Researcher: The target is a putative acetyltransferase from Streptomyces.

Target sequence: MLVRAETRGAGRRAPASGPRPRGNAVPGGEVRVDVSEMTEADLPRVMRLRARAWAAAYAGLVPAAYLDAMDPDTDARDRAAWFRASRGRVTDLLACDAEGELLGWASYGLPRPGEGPAGELFTLYAAPERVGTGVGRRLVDEVHGRLAGPVAQWVLEGNHRARRFYERSGYRAEGTRRPDDYRAWGGPVLNELRYVRD

Starting minibinder: MKTDREIWKEQAIIFAEKVIKELEEKGVEDLDEGQEIYDKYLEEFKEKAPGDVAGIAIKELKSLHFEDVEDIKEFAEIYIEALK

Modeller: Every structure and binding outcome here comes from prediction rather than measurement.

Researcher: Could you check whether changing binder Phe66 to Glu gives the target a stronger partner than the starting design?

Modeller: No, a far weaker one is predicted. Phe66 sits in a binder loop and rests against target Arg89, while the variant cannot be placed reliably. Glutamate could in principle pair with arginine, but charge apparently does not replace the ring's broad surface. The starting design remains the template, meaning the best design so far, on which each trial builds.

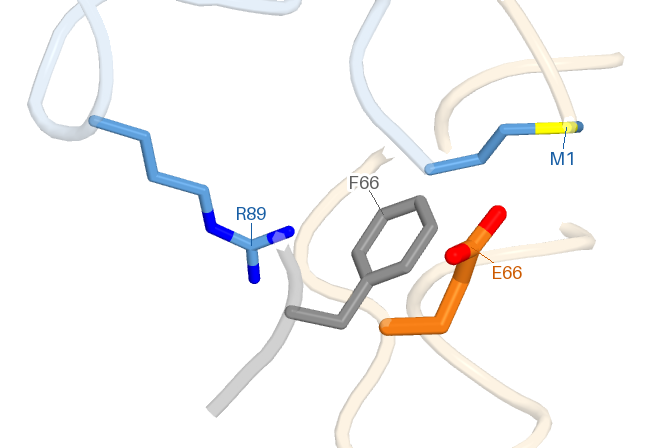
Binder Phe66 to Glu near target Met1 and Arg89, with the old side chain gray, the new one orange and target residues blue. Dashes in these pictures mark polar contacts in a single prediction; the text follows the consensus of the predictions, so the two can differ.

Researcher: Is the Phe75 to Glu variant worse at binding the target than the template?

Modeller: Yes, it is predicted to be much worse. Phe75, on binder helix 4, covers target Ala85, and with glutamate no dependable complex emerges. Alanine offers only a methyl group, so a charge buried against it would probably lose water without gaining a partner.

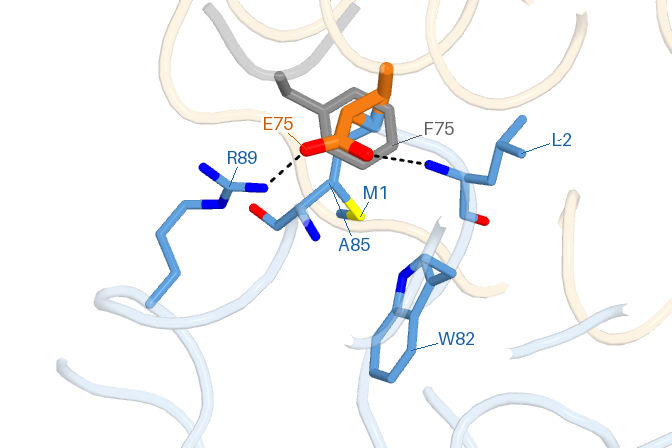
Binder Phe75 to Glu, with target Trp82, Ala85 and Arg89.

Researcher: So if I change Lys59 to Ala, does binding go down?

Modeller: No, predicted binding holds steady. Lys59, on binder helix 3, forms a salt bridge with target Asp180 and leans on target Trp185, and alanine does neither. Other contacts rearrange, with binder Asp52 meeting that tryptophan, which may compensate. The template keeps lysine.

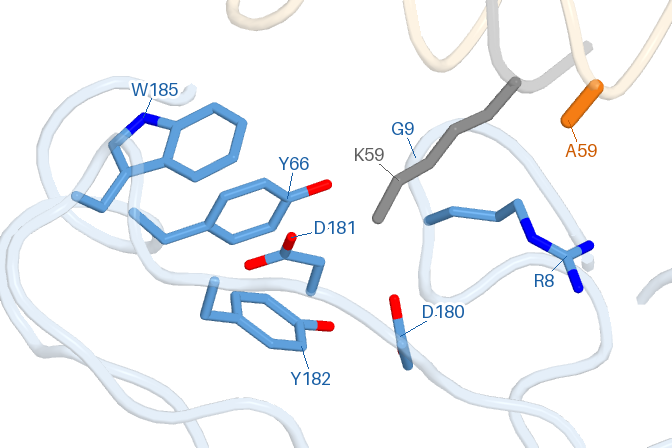
Binder Lys59 to Ala, with target Tyr66, Asp180 and Trp185.

Researcher: Is the Glu74 to Tyr variant a stronger binder than the template?

Modeller: No, it is modelled as far weaker. Glu74, on binder helix 4, pairs with target Arg89. The variant has no reliable placement, so the contacts cannot settle the cause, but a bulky ring may be hard to fit beside that arginine.

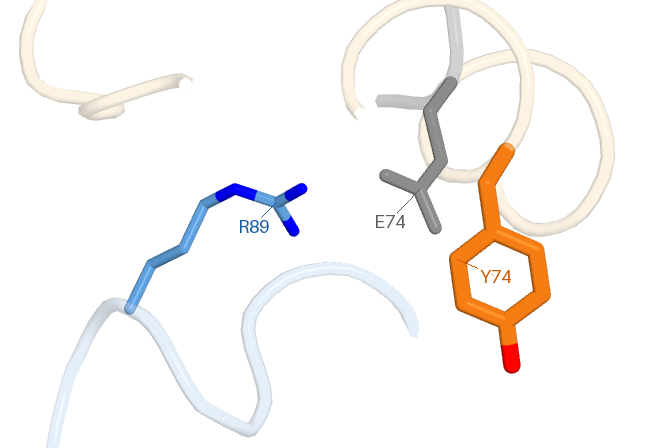
Binder Glu74 to Tyr beside target Arg89.

Researcher: Does Gly34 to Ala give the target a stronger partner?

Modeller: No, an equivalent one in the prediction. Neither residue at this position in binder helix 2 keeps contact with the target. Alanine generally favors helices, but no benefit shows here, and glycine stays.

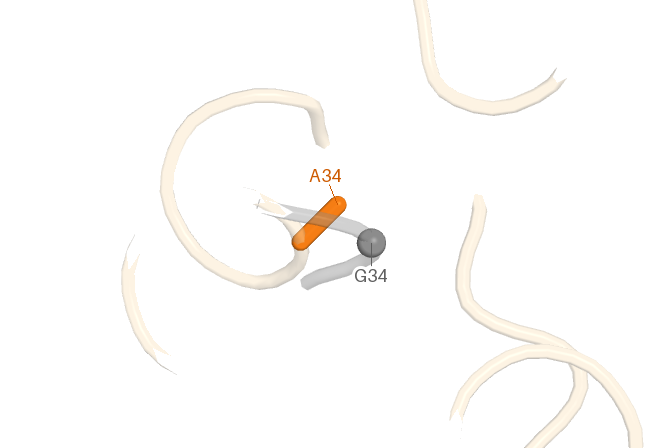
Binder Gly34 to Ala, with no target residue near enough to draw.

Researcher: Is the Glu60 to Phe variant worse at binding?

Modeller: Yes, far worse, by the prediction. Glu60, on binder helix 3, makes a salt bridge to target Arg79 while lying against target Trp82. With phenylalanine, the binder's position becomes uncertain. A ring might suit the tryptophan, but it is larger and cannot balance the arginine's charge, and either could explain the loss.

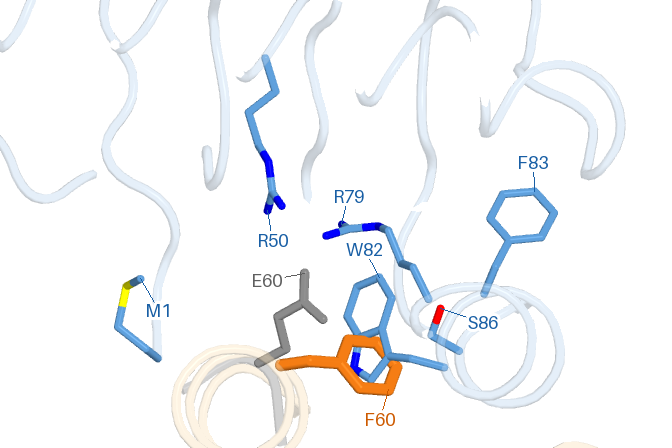
Binder Glu60 to Phe, laid onto the earlier design's pose, with target Arg50, Arg79 and Trp82.

Researcher: If I introduce Glu74 to Ser, does binding drop?

Modeller: No, it is expected to stay about level, and the template is unchanged. Serine only grazes target Arg89, and binder Gln35 loses its hydrogen bond to target Arg112. Glu74's salt bridge therefore looks dispensable, which suggests that tyrosine's trouble lies in its bulk.

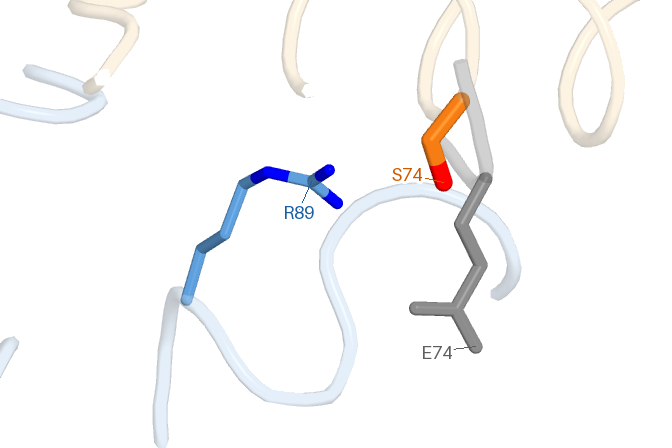
Binder Glu74 to Ser beside target Arg89.

Researcher: Is the Leu64 to His variant a stronger binder?

Modeller: No, it is predicted to be weaker. Leu64 reaches from a binder loop to target Trp82, whereas the variant finds no convincing fit. Histidine is flatter and more polar, and probably matches that nonpolar surface less well.

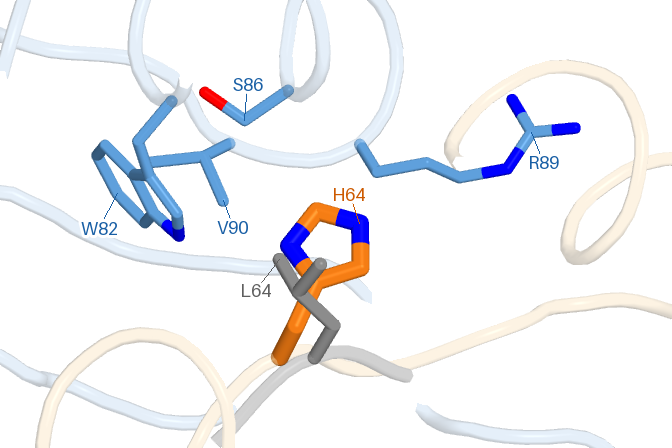
Binder Leu64 to His, with target Trp82, Ser86, Arg89 and Val90.

Researcher: Could you check whether Arg5 to Ser makes a stronger partner?

Modeller: The prediction gives an equivalent one, so arginine stays. Arg5, on binder helix 1, touches target Thr74 and forms salt bridges with target Asp75 and Asp78. Serine instead hydrogen bonds to Asp78. Elsewhere some packing is lost, but the backbones of binder Lys62 and Leu64 gain hydrogen bonds to target Arg112, perhaps evening things out.

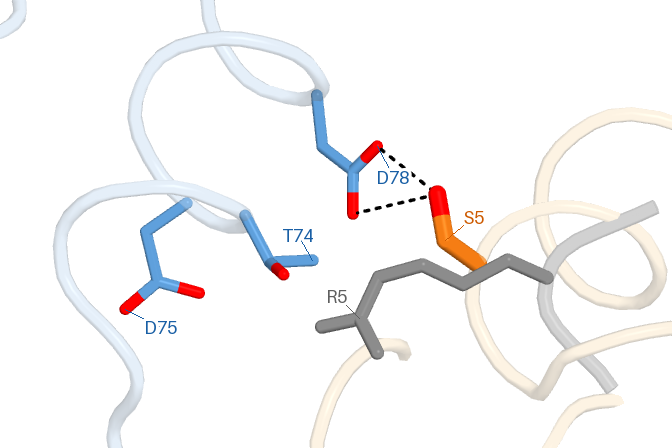
Binder Arg5 to Ser, with target Thr74, Asp75 and Asp78.

Researcher: Does the Leu64 to Gln variant bind worse than the template?

Modeller: Yes, its computed binding is worse. Leucine's contact with target Trp82 again gives way to an uncertain complex. Two differently shaped polar residues both fall short, suggesting that this position needs a hydrophobic side chain.

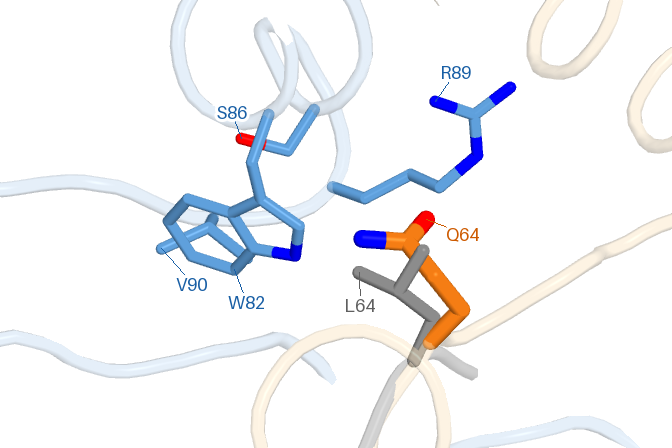
Binder Leu64 to Gln, with target Trp82, Ser86, Arg89 and Val90.

Researcher: If I combine Ile58 to Phe with Ala82 to Leu, does binding go down?

Modeller: Yes, predicted binding drops. Binder Ile58, on helix 3, has no lasting target contact, while binder Ala82, on helix 4, sits against target Ala81. The variant cannot be placed with confidence. Added bulk might disturb the binder's fold or crowd the interface, but this trial cannot separate the two substitutions.

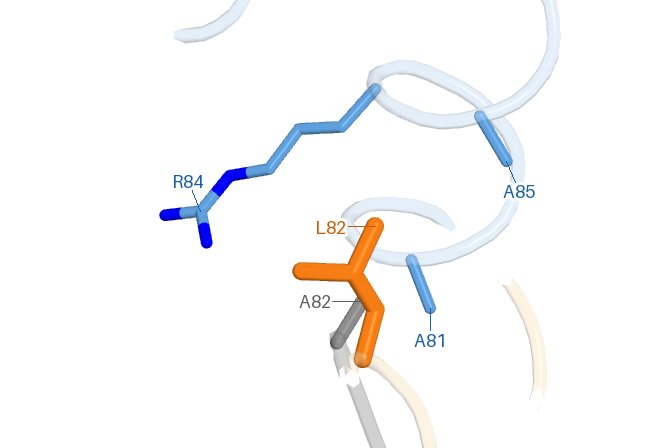
Binder Ala82 to Leu, with target Ala81, Arg84 and Ala85.

Researcher: Is the Ile78 to Glu variant a stronger binder?

Modeller: No, it is modelled as equivalent and is not kept. On binder helix 4, glutamate preserves isoleucine's contact with target Ala85 and adds a salt bridge to target Arg89. However, binder Glu74 loses its own bridge to that arginine, so one pairing may simply replace another.

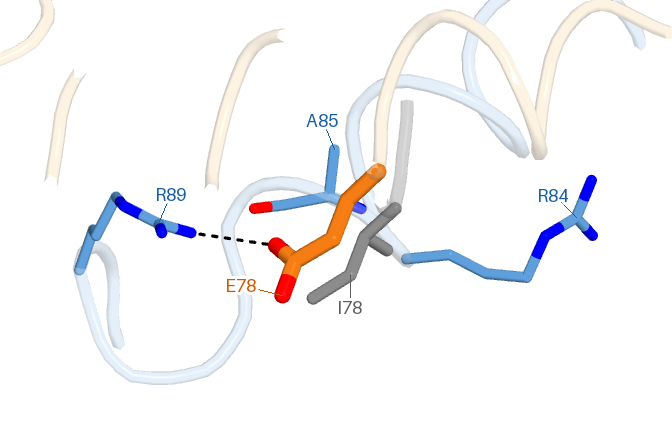
Binder Ile78 to Glu, with target Arg84, Ala85 and Arg89.

Researcher: Would Phe75 to Leu give the target a stronger partner?

Modeller: No, a weaker one is expected. Phenylalanine lies on target Ala85, but leucine yields no trustworthy arrangement. The loss is smaller than with glutamate, so being nonpolar seems to help, while the ring's size or shape probably matters too.

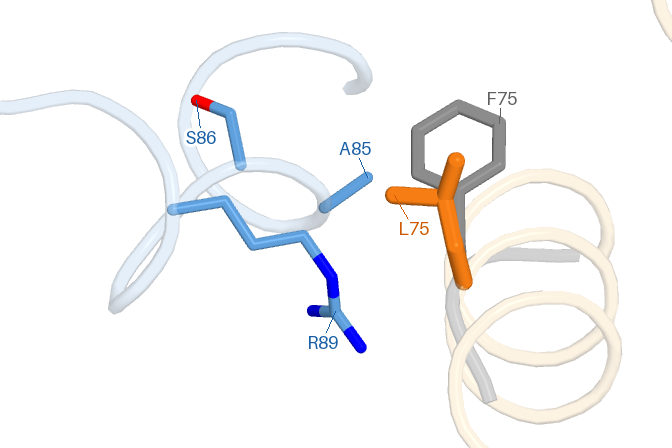
Binder Phe75 to Leu, with target Ala85, Ser86 and Arg89.

Researcher: Is the Gln35 to Tyr variant worse at binding?

Modeller: No, it is predicted to be far better, and it becomes the template. Gln35, on binder helix 2, hydrogen bonds to target Arg112, whereas tyrosine lies against both target Arg112 and Pro113. Arginine's flat end and proline's ring both suit aromatic partners, which plausibly explains the gain. The binder also shifts, giving up some contacts while its Asp39 pairs with target Arg112 and its Gly55 backbone hydrogen bonds to target Arg79.

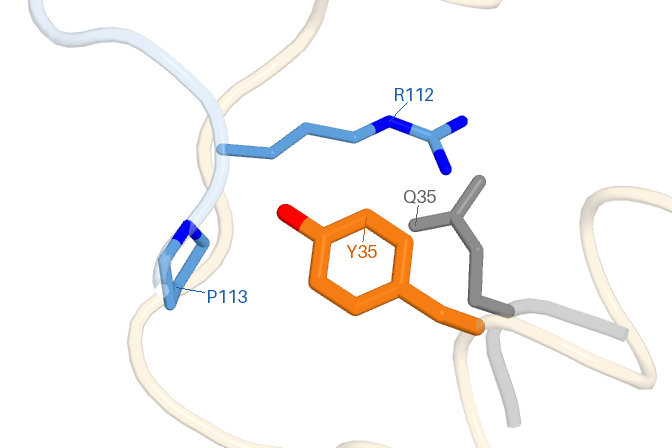
Binder Gln35 to Tyr, with target Arg112 and Pro113.

Researcher: So if I add Leu61 to Asn and Glu74 to Gly, does binding go down?

Modeller: Yes, it drops sharply in the prediction. On binder helix 3, asparagine still touches target Trp82, as Leu61 does in this template. Glycine removes Glu74's now marginal contact with target Arg89. The binder moves, and its Lys59 loses the bridge to target Asp180. A polar group against tryptophan or a helix loosened by glycine could be responsible. Neither substitution is tested alone, and neither is kept.

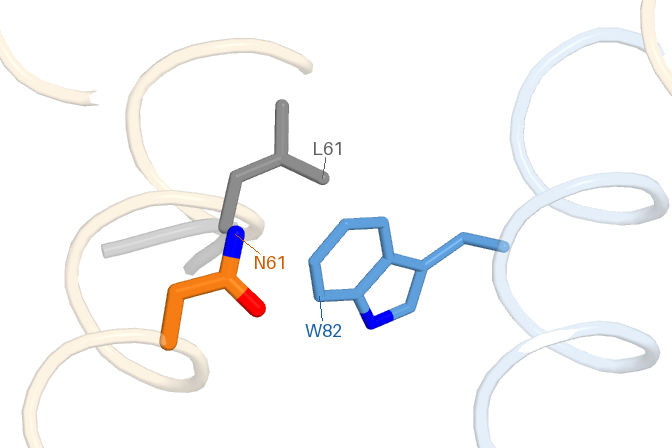
Binder Leu61 to Asn beside target Trp82.

Researcher: Is a variant with Asp52 to Tyr and Gly55 to Lys a stronger binder?

Modeller: Yes, it is predicted to be stronger, and both helix 3 substitutions join the template. Asp52 only brushes target Tyr66 and Trp185. Tyrosine nestles against target Tyr66, Ala69, Met70 and Asp75, hydrogen bonding to Asp75 and the backbone of target Asp71.

Lysine gives up glycine's backbone bond to target Arg79 but runs along target Tyr66, Tyr182 and Trp185. It also forms a salt bridge with target Asp180 and a hydrogen bond to the backbone of target Asp181. Both side chains seem suited to this aromatic, acidic region, though the credit belongs to the pair.

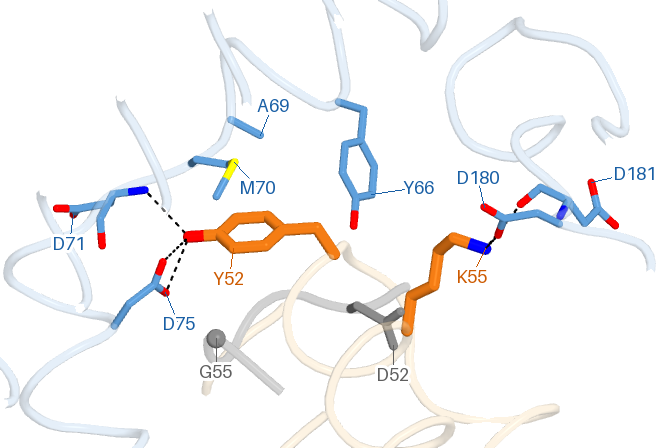
Binder Asp52 to Tyr and Gly55 to Lys, with the old binder laid onto the new pose, near target Tyr66, Met70, Asp75 and Asp180.

Researcher: Could you check whether Ala82 to Gly gives a stronger partner than that template?

Modeller: Yes, a stronger one is predicted, and glycine is kept. Near the end of binder helix 4, alanine rests on target Ala81, while glycine hardly reaches target Ala81 or Arg84. Binder Ile78 now meets target Arg84, and binder Tyr79 meets target Trp82. Removing the methyl may let these neighbors settle closer, since glycine's own contacts do not explain the gain.

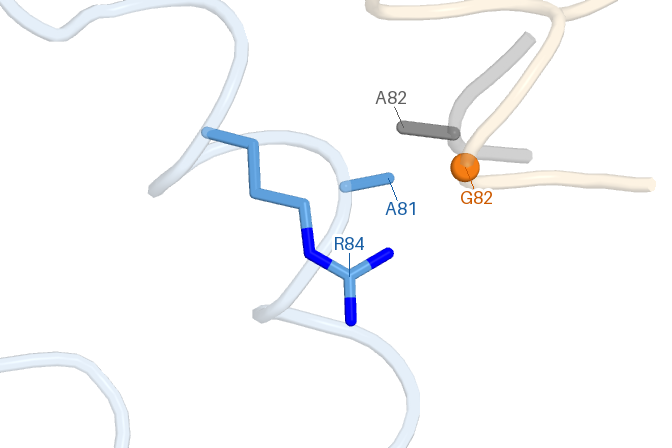
Binder Ala82 to Gly, with target Ala81 and Arg84.

Researcher: Which design is best overall?

Modeller: The one carrying Gln35 to Tyr, Asp52 to Tyr, Gly55 to Lys and Ala82 to Gly. Its predicted binding is far better than the starting design's, and its interface is modelled with confidence.

Final sequence: MKTDREIWKEQAIIFAEKVIKELEEKGVEDLDEGYEIYDKYLEEFKEKAPGYVAKIAIKELKSLHFEDVEDIKEFAEIYIEGLK

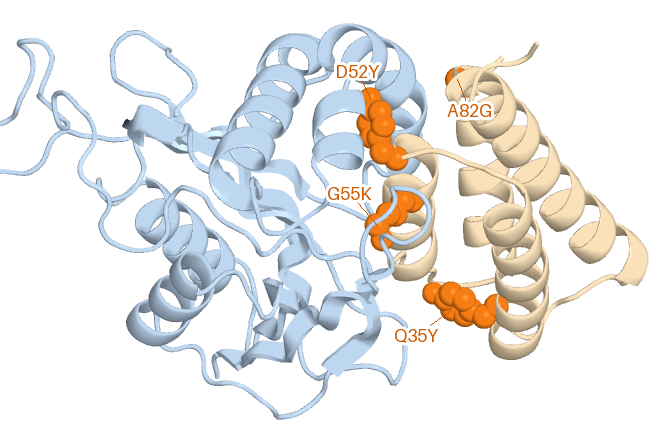
The whole final complex, with the target pale blue, the binder pale orange and side chains that differ from the start as orange spheres.

Researcher: What does this target want from a binder?

Modeller: The predictions favor nonpolar cover over target Trp82, Ala85 and Arg89, supplied by leucine at binder position 64 and aromatic rings at 66 and 75, with glutamate at 60 facing target Arg79. They reward tyrosine at binder position 35 against target Arg112 and Pro113. They also favor binder Tyr52 and Lys55 together, combining packing and polar bonds around target Tyr66, Asp75 and Asp180. At binder position 82, glycine fares best of those tried.

The salt bridges from binder Arg5, Lys59 and Glu74 look individually dispensable, at least in the starting design. Within the binder, the predictions argue against polar residues at 64, glutamate at 66 or 75, leucine at 75, and bulky rings at 60 or 74. They also disfavor Phe58 combined with Leu82, and Asn61 combined with Gly74.